# Design review: a minibinder for a DUF3892 protein

The target is a DUF3892 domain-containing protein from Nitrososphaerota.

Target sequence: MEEYEITCVKQDFFGNITHVEVNGKELRSETIVHWLRIKKYSFYTYKEDNKVYIYPKKNWLSGWFLTTDPYSDQANNLEFLCKC

Starting binder sequence: SEERRRRVRRIREDDRELMRLLMAGRLDEAERALEKILRAMAELGIPASEIASNRAYLERMFRRVRERLRREAASQ

Predicted complex (target, then binder):
């Protein structure tokens, strides 16, 4: 399965991730969620020089979102990434 | 099942109202809306662990808005 790096993110007023950058292209977070859910591609980033994978997770209120820790109750833990 | 659908619609309406209150900086009203939403989820039978996850999500949004408001006040 092909793996791609997410290099930066965009957030709305509330801090929700709306877009990510992959290979210099801006993609909607929903697109990444879709590809992760159908297992077409893998995505990763670096936190303090450690490679971490990106997972989709569902929240009753917000729906599907991206996370680096699918077992926590965190709804938005990609905030450490550089903003685009 | 109509009762359940009505309750779900109300929660979604309250969530939209919560977002409007947060954008307006009306934090006391937003706090009350947050608690109303979580209570309604519990009454709907949503598991406590999922309610806790949604509380964490909403509380994170409060922190971001509160910090933004503090920064704006400090720059004025």
């Amino acid at each position: 399965m092909e793996e791609y790096e997410i290099t930066c993110v965009k957030q709305d007023f509330f801090g929700n991730i709306t877009h990510v950058e992959v290979n210099g292209k801006e993609l909607r977070s929903e697109t990444i969620v879709h590809w992760l859910r159908i297992k077409k591609y893998s995505f990763y980033t670096y936190k303090e020089d450690n490679k971490v994978y990106i997972y989709p997770k569902k929240n009753w209120l917000s729906g599907w979102f991206l996370t680096t820790d699918p077992y926590s109750d965190q709804a938005n833990n990609l905030e450490f990434l550089c903003k685009c | 099942s109509e009762e359940r659908r009505r309750r779900v619609r109300r929660i979604r309406e309250d969530d939209r109202e919560l977002m409007r209150l947060l954008m307006a900086g009306r934090l006391d009203e937003a706090e009350r809306a947050l608690e109303k939403i979580l209570r309604a989820m519990a009454e709907l039978g949503i598991p406590a662990s999922e309610i806790a996850s949604n509380r964490a999500y909403l509380e994170r949004m409060f922190r971001r808005v509160r910090e933004r408001l503090r920064r704006e006040a400090a720059s004025q």

All structures and changes in binding described here are computed predictions, not measurements.

## The loop at target Trp60 and Leu61, and the nearby phenylalanines

Step 1 makes Ile37→Leu/Leu58→Ser in the starting binder, which is the initial working design. Both old residues, on helices 2 and 3 respectively, rest against target Leu61. With these mutations in the binder, predicted affinity falls. The variant has no reliable modelled pose, but replacing leucine with a small polar serine may weaken the hydrophobic packing around target Leu61.

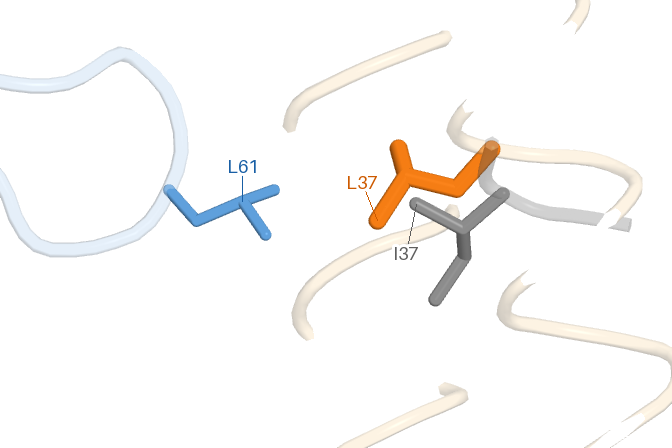
Ile37→Leu beside target Leu61, with the old side chain in gray, the new one in orange and target residues in blue. Throughout, dashed lines are the polar contacts of just the one model drawn; the discussion ignores those that don't recur across predictions.

Step 2 tries Leu22→Ala/Met41→Gln. Leu22 on helix 1 touches target Phe14, and Met41 on helix 2 touches target Trp60 and Leu61. Predicted affinity after this pair is greatly reduced. The binder cannot be placed with confidence, plausibly because two hydrophobic patches lose nonpolar cover at once.

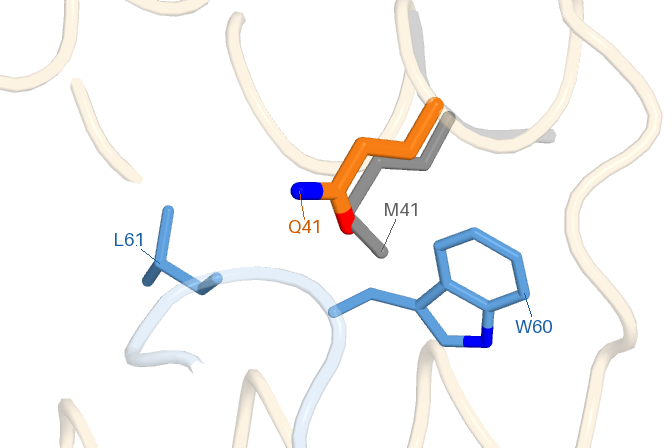
Met41→Gln with target Trp60 and Leu61.

Step 3 makes Asn54→Asp/Arg68→His on helix 3. Asn54 hydrogen-bonds to target Asn59 and to the backbone of target Leu61, against which it also packs. Arg68 lies against target Phe13. As for this pair, the binder is predicted to bind far better, and the variant becomes the working design.

Asp54 hydrogen-bonds to the backbone of target Trp60, Leu61 and Ser62, and to that serine's side chain. His68 still touches target Phe13. Binder Ser53 gains hydrogen bonds to target Lys57 and Asn59, and binder Arg64 reaches target Phe14, while binder Ile37, Glu50 and Leu58 loosen their contacts. A carboxylate can accept hydrogen bonds from successive backbone NH groups, so Asp54 probably anchors the loop, although its effect is not separated from that of His68.

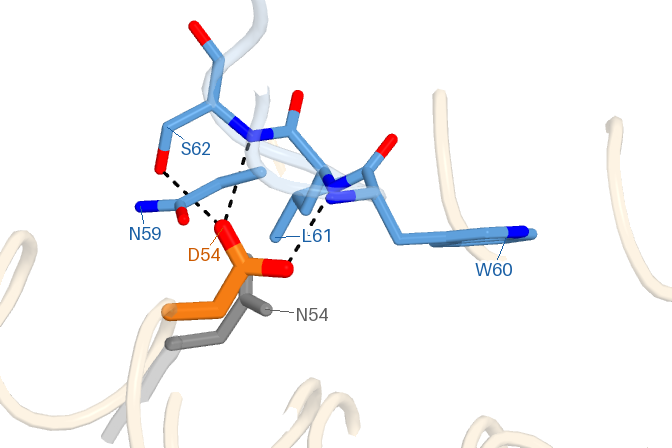
Asn54→Asp with target Asn59, Trp60, Leu61 and Ser62.

Step 4 tries Asp15→Phe/Glu50→Phe. Asp15 on helix 1 contacts target Leu61, while Glu50 on helix 3 only grazes target Trp60. The affinity prediction comes back about level, and the pair is not kept. Phe15 touches target Leu61 and Ser62, but Phe50 finds no steady partner. Contacts lost at binder Met23, Leu44 and Arg64 may offset any added packing.

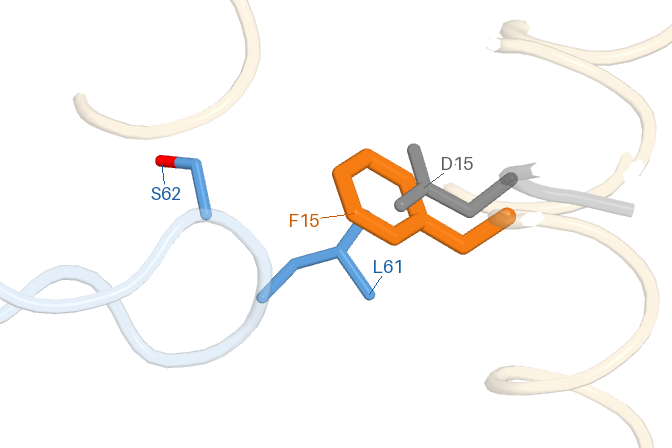
Asp15→Phe with target Leu61 and Ser62.

Step 5 makes Ile11→Leu/Met41→Trp. Ile11 on helix 1 meets target Trp60, and Met41 spans target Trp60 and Leu61. Binding after these mutations is predicted to be much weaker. No dependable pose emerges. A rigid indole may not fit where flexible methionine does, though the altered branching at binder position 11 could also matter.

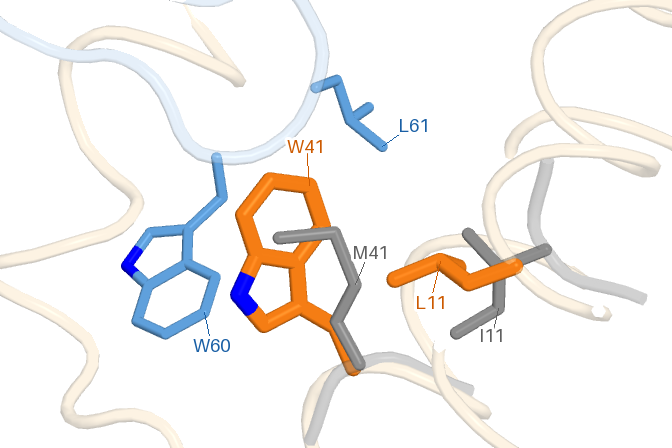
Ile11→Leu/Met41→Trp with target Trp60 and Leu61.

Step 6 tries Leu22→Phe/Leu44→Ala. Leu22 sits against target Phe14, and Leu44 on helix 2 against target Trp60. The pair sharply weakens predicted binding. The pose is uncertain, but crowding at one aromatic residue and a gap beside the other would be a reasonable explanation.

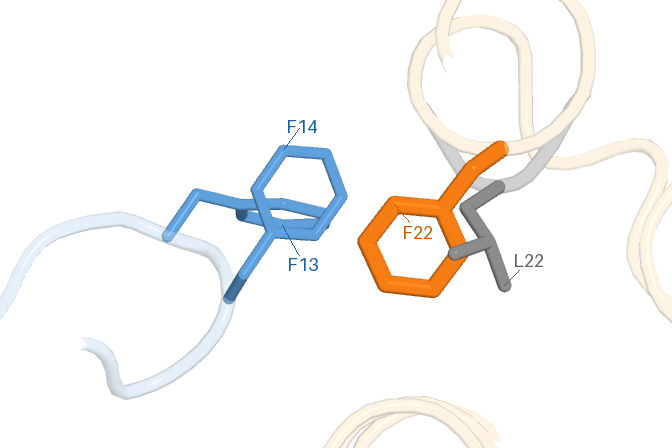
Leu22→Phe, overlaid on the working design's pose, with target Phe13 and Phe14.

## The edge at target Lys57, Asn59 and Asp73

Step 7 makes Met41→Gln/Ser53→Met. Met41 covers target Trp60 and Leu61, while Ser53 on helix 3 hydrogen-bonds to target Lys57 and Asn59. When these go into the binder, predicted affinity falls. Gln41 retains only target Trp60. Met53 lies against target Lys57, Asn59 and Asp73 without the serine's hydrogen bonds, and binder Asp54 loses its bonds to the backbone of target Trp60 and Ser62. A looser hold on the loop is the likely cost.

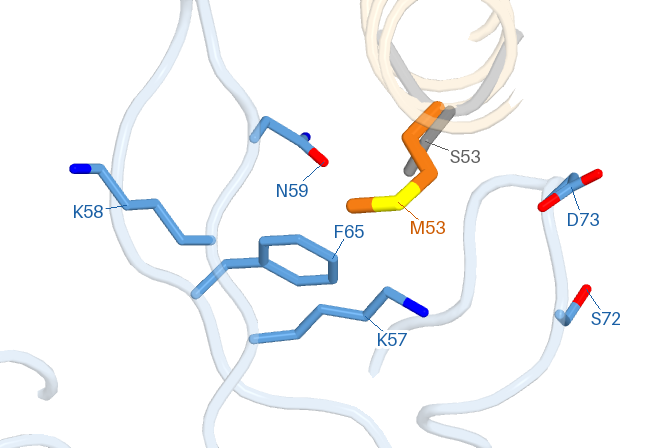
Ser53→Met among target residues including Lys57, Asn59 and Asp73.

Step 8 tries Ala52→Arg/Ser53→Gln on helix 3. Ala52 skims target Asp73, and Ser53 bonds to target Lys57 and Asn59. Computed affinity afterwards is essentially unchanged, so the working design stays. Arg52 forms a salt bridge with target Asp73 and binder Arg12 bonds to the backbone of target Trp60, but Gln53 makes only glancing contacts. The gains and losses may cancel, or these polar contacts may be worth little.

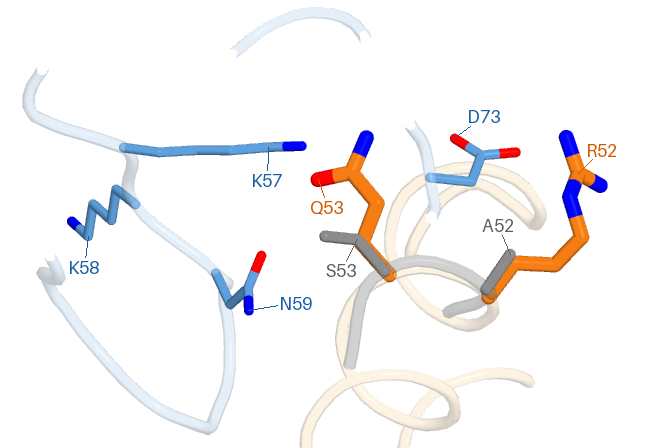
Ala52→Arg/Ser53→Gln with target Lys57, Lys58, Asn59 and Asp73.

## Backbone and side chains from target Asn59 to Ser62

Step 9 makes Asp54→Trp/Tyr57→His. Asp54 holds the target backbone from Trp60 to Ser62. Tyr57, a turn along helix 3, hydrogen-bonds to target Asn16 and packs against target Asn16, Ser62, Phe65 and Ala75. With this pair, the binder ends up binding far worse in the prediction. It adopts a different pose, with Trp54 on target Phe14 and His57 lacking a stable contact. Tryptophan probably can neither fit the aspartate's site nor replace its hydrogen bonds.

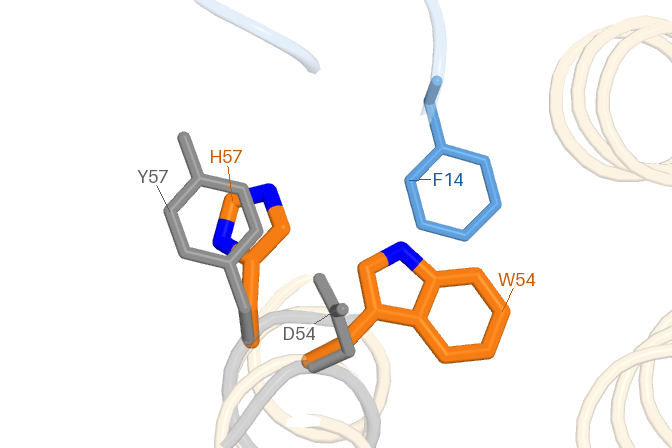
Asp54→Trp/Tyr57→His with target Phe14, the two binders overlaid.

Step 10 tries Asp54→Tyr/Tyr57→His, replacing the same partners of the target loop and target Asn16. The prediction flags a large drop in affinity. Again the pose changes, Tyr54 meets target Phe14, and His57 has no lasting partner. A hydroxyl on a bulky ring seems a poor substitute for a compact carboxylate, although losing Tyr57 may contribute in both steps.

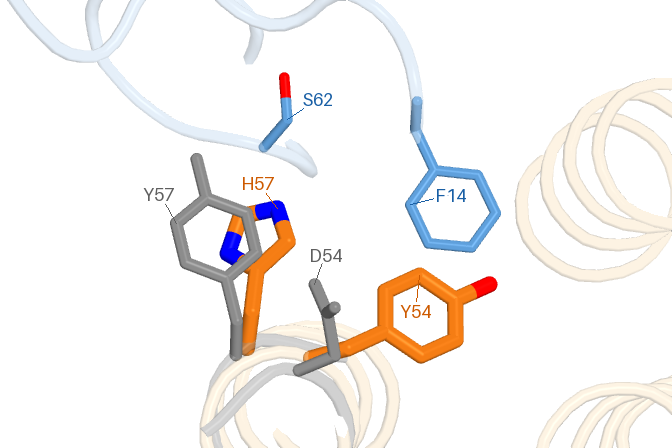
Asp54→Tyr/Tyr57→His with target Phe14 and Ser62, the two binders overlaid.

Step 11 makes Asp15→Glu/Met41→Ile. Both old residues touch target Leu61, and Met41 also touches target Trp60. Binding after this change is expected to be greatly reduced. Glu15 keeps its contact, but Ile41 reaches only target Trp60. Despite new contacts elsewhere, binder Met19 leaves target Phe14, binder Met23 leaves target Phe13, and binder Ser53 loses a hydrogen bond to target Asn59. The shorter, branched isoleucine may seat the loop differently, suggesting that hydrophobicity alone is not enough here.

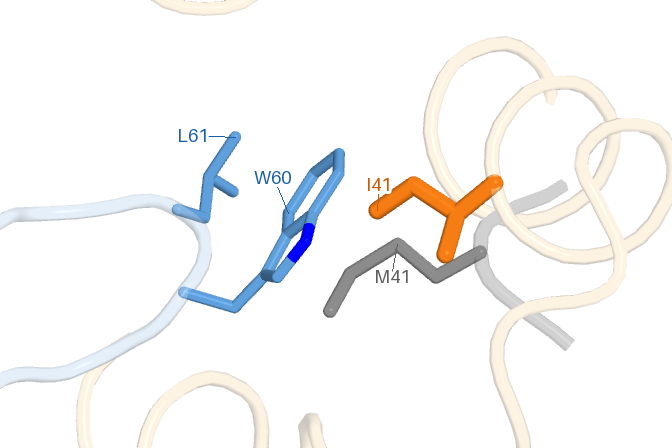
Met41→Ile with target Trp60 and Leu61.

Step 12 tries Ile11→Val/Asp54→His. Ile11 rests on target Trp60, and Asp54 bonds to the same loop's backbone. These mutations severely weaken modelled binding. In a changed pose, Val11 meets target Phe13 and Phe14, and His54 meets target Phe14. Since binder Tyr57 is retained this time, loss of the aspartate looks like the common cause of the altered poses.

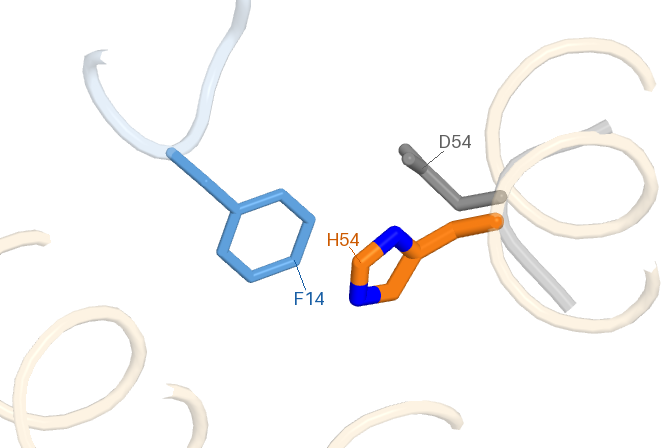
Asp54→His with target Phe14, the two binders overlaid.

Step 13 makes Leu44→Trp/Asp54→Tyr. Leu44 flanks target Trp60, while Asp54 holds the target backbone from there to Ser62. When both aromatics enter the binder, predicted affinity falls steeply. There is no trustworthy pose to inspect, but the result fits a need for the carboxylate, possibly compounded by crowding from Trp44.

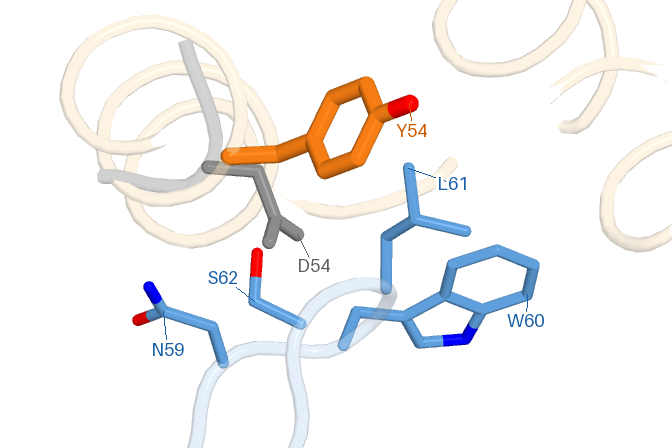
Asp54→Tyr, overlaid on the working design's pose, with target Asn59, Trp60, Leu61 and Ser62.

## Around target Phe13 and Phe14, and along binder helix 1

Step 14 tries Arg12→Phe/Met23→Leu on helix 1. Arg12 hydrogen-bonds to the backbone of target Leu61, and Met23 touches target Phe13 and Phe14. Predicted affinity after the pair is about the same, and neither mutation is kept. Phe12 packs against target Trp60 and Leu61, perhaps compensating for the lost bond, while Leu23 preserves the methionine's contacts.

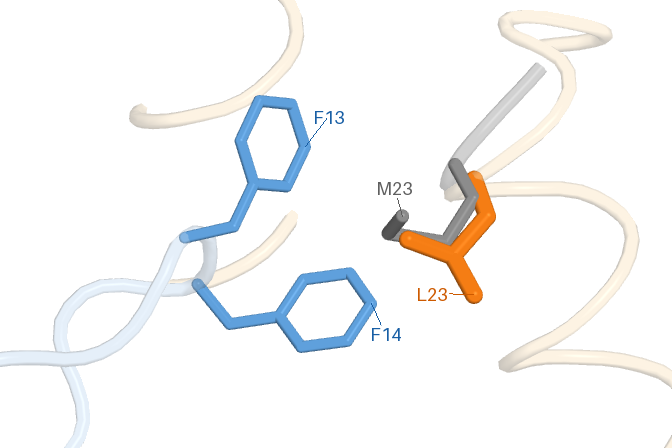
Met23→Leu with target Phe13 and Phe14.

Step 15 makes Ile37→Trp/Arg64→Asn. Ile37 only brushes target Leu61. Arg64 on helix 3 hydrogen-bonds to target Gln11 and lies along target Phe14 and Gly15. As for this variant, it is predicted to bind far worse. Its placement is unresolved. Asparagine probably lacks the reach of arginine, and tryptophan may disturb packing between the binder's helices.

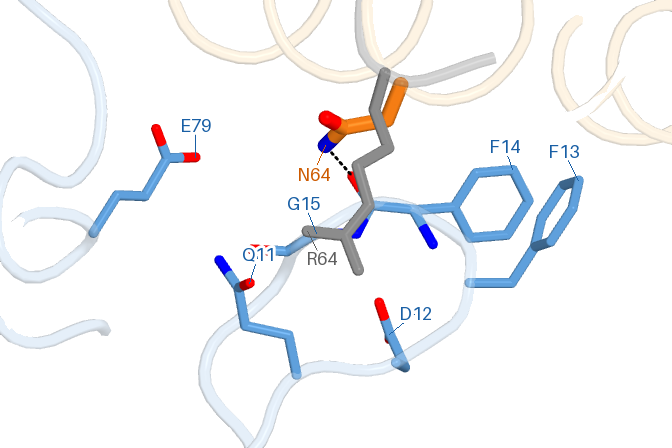
Arg64→Asn among target residues including Gln11, Phe14, Gly15 and Glu79.

Step 16 tries Arg12→His/Met23→Arg. Arg12 bonds to the backbone of target Leu61, and Met23 covers target Phe13 and Phe14. The affinity prediction comes back higher, and both mutations join the working design. His12 only grazes target Leu61, Arg23 touches target Phe14 alone, and binder Ser53 loses its bond to target Lys57. These contacts do not explain the gain, and neither mutation can be credited separately.

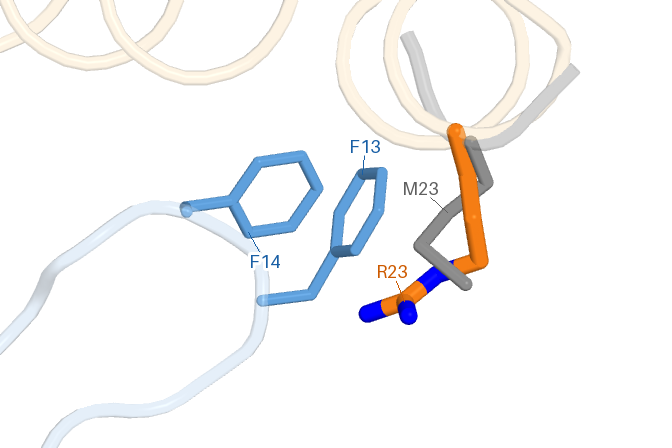
Met23→Arg with target Phe13 and Phe14.

Step 17 makes Ser53→Gln/Arg60→Lys on helix 3. Ser53 has a backbone hydrogen bond to target Asn59, and Arg60 bonds to target Asn16 and the backbone of target Phe14 and Gly15. Binding afterwards is predicted to be about unchanged, so the pair is left out. Gln53 makes only faint contacts. Lys60 instead touches target Ala75, bonds to the backbone of target Asn76 and forms a salt bridge with target Glu79, apparently trading one set of polar partners for a comparable one.

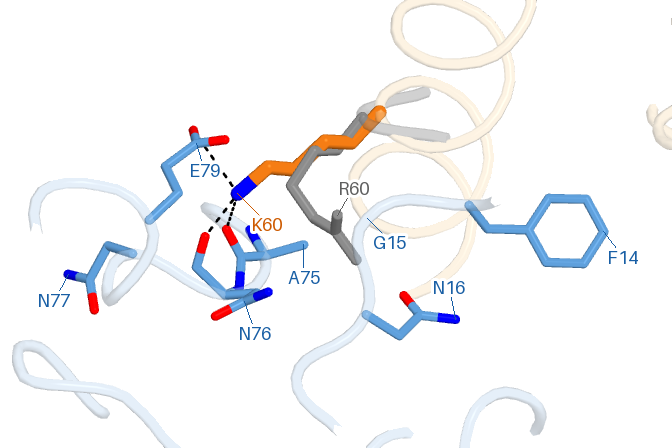
Arg60→Lys among target residues including Phe14, Gly15, Asn16, Asn76 and Glu79.

Step 18 tries Asp15→Phe/Val65→Ala. Asp15 contacts target Leu61, and Val65 on helix 3 contacts target Phe13 and Phe14. The pair weakens predicted binding and is not kept. Phe15 adds target Ser62 and binder His12 reaches target Trp60, but Ala65 scarcely meets target Phe13, and binder Arg64 leaves target Gly15. Phe15 is tolerated alongside a different mutation in step 4, so the smaller side chain at binder position 65 is the likelier cause.

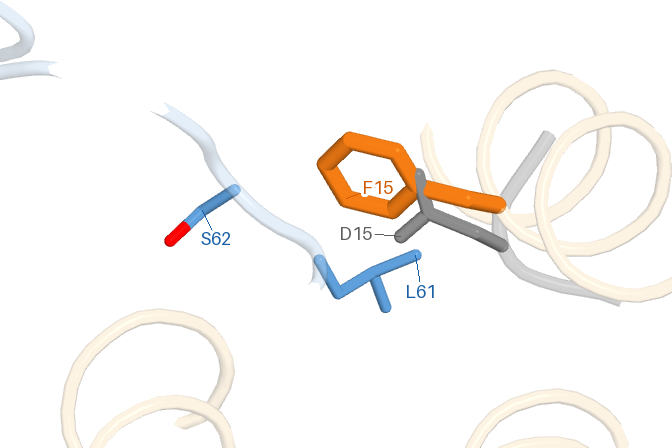
Asp15→Phe with target Leu61 and Ser62.

## The whole interface

The best design comes from step 16 and carries Arg12→His/Met23→Arg/Asn54→Asp/Arg68→His. It is predicted to bind far better than the starting binder, and its interface is modelled with confidence.

Final binder sequence: SEERRRRVRRIHEDDRELMRLLRAGRLDEAERALEKILRAMAELGIPASEIASDRAYLERMFRRVREHLRREAASQ

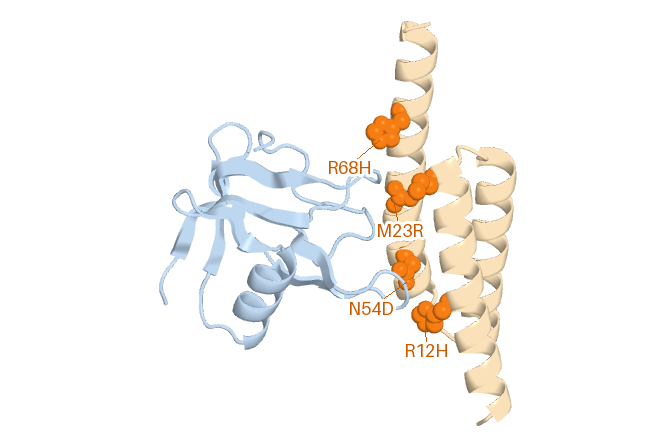
The final complex, with the target in pale blue, the binder in pale orange and the side chains that differ from the start as orange spheres.

The predictions favor a binder that combines a compact polar anchor with cover for two hydrophobic patches. Aspartate at binder position 54 appears to supply the anchor by bonding to the target backbone from Trp60 to Ser62, with binder Tyr57 packed alongside. Because the mutations come in pairs, the role of each position is an inference.

Around target Trp60 and Leu61, the favored surface is aliphatic: binder Val8, Ile11, Leu44 and Ile46 surround the tryptophan, and flexible Met41 reaches both residues. At target Phe13 and Phe14, binder Met19, Leu22, Met61 and Val65 provide nonpolar packing, bordered by Arg23 and His68. The long side chains of binder Arg60 and Arg64 add hydrogen bonds nearby. Binder positions 12, 23, 50, 52, 53 and 60 accept some variation, though added aromatics or salt bridges there bring no clear predicted gain.

The predictions argue against a ring in place of binder Asp54, and against polar, branched or bulky replacements for Met41. They also disfavor the pairs that resize binder Leu22 or Leu44, or shorten Leu58, Arg64 or Val65.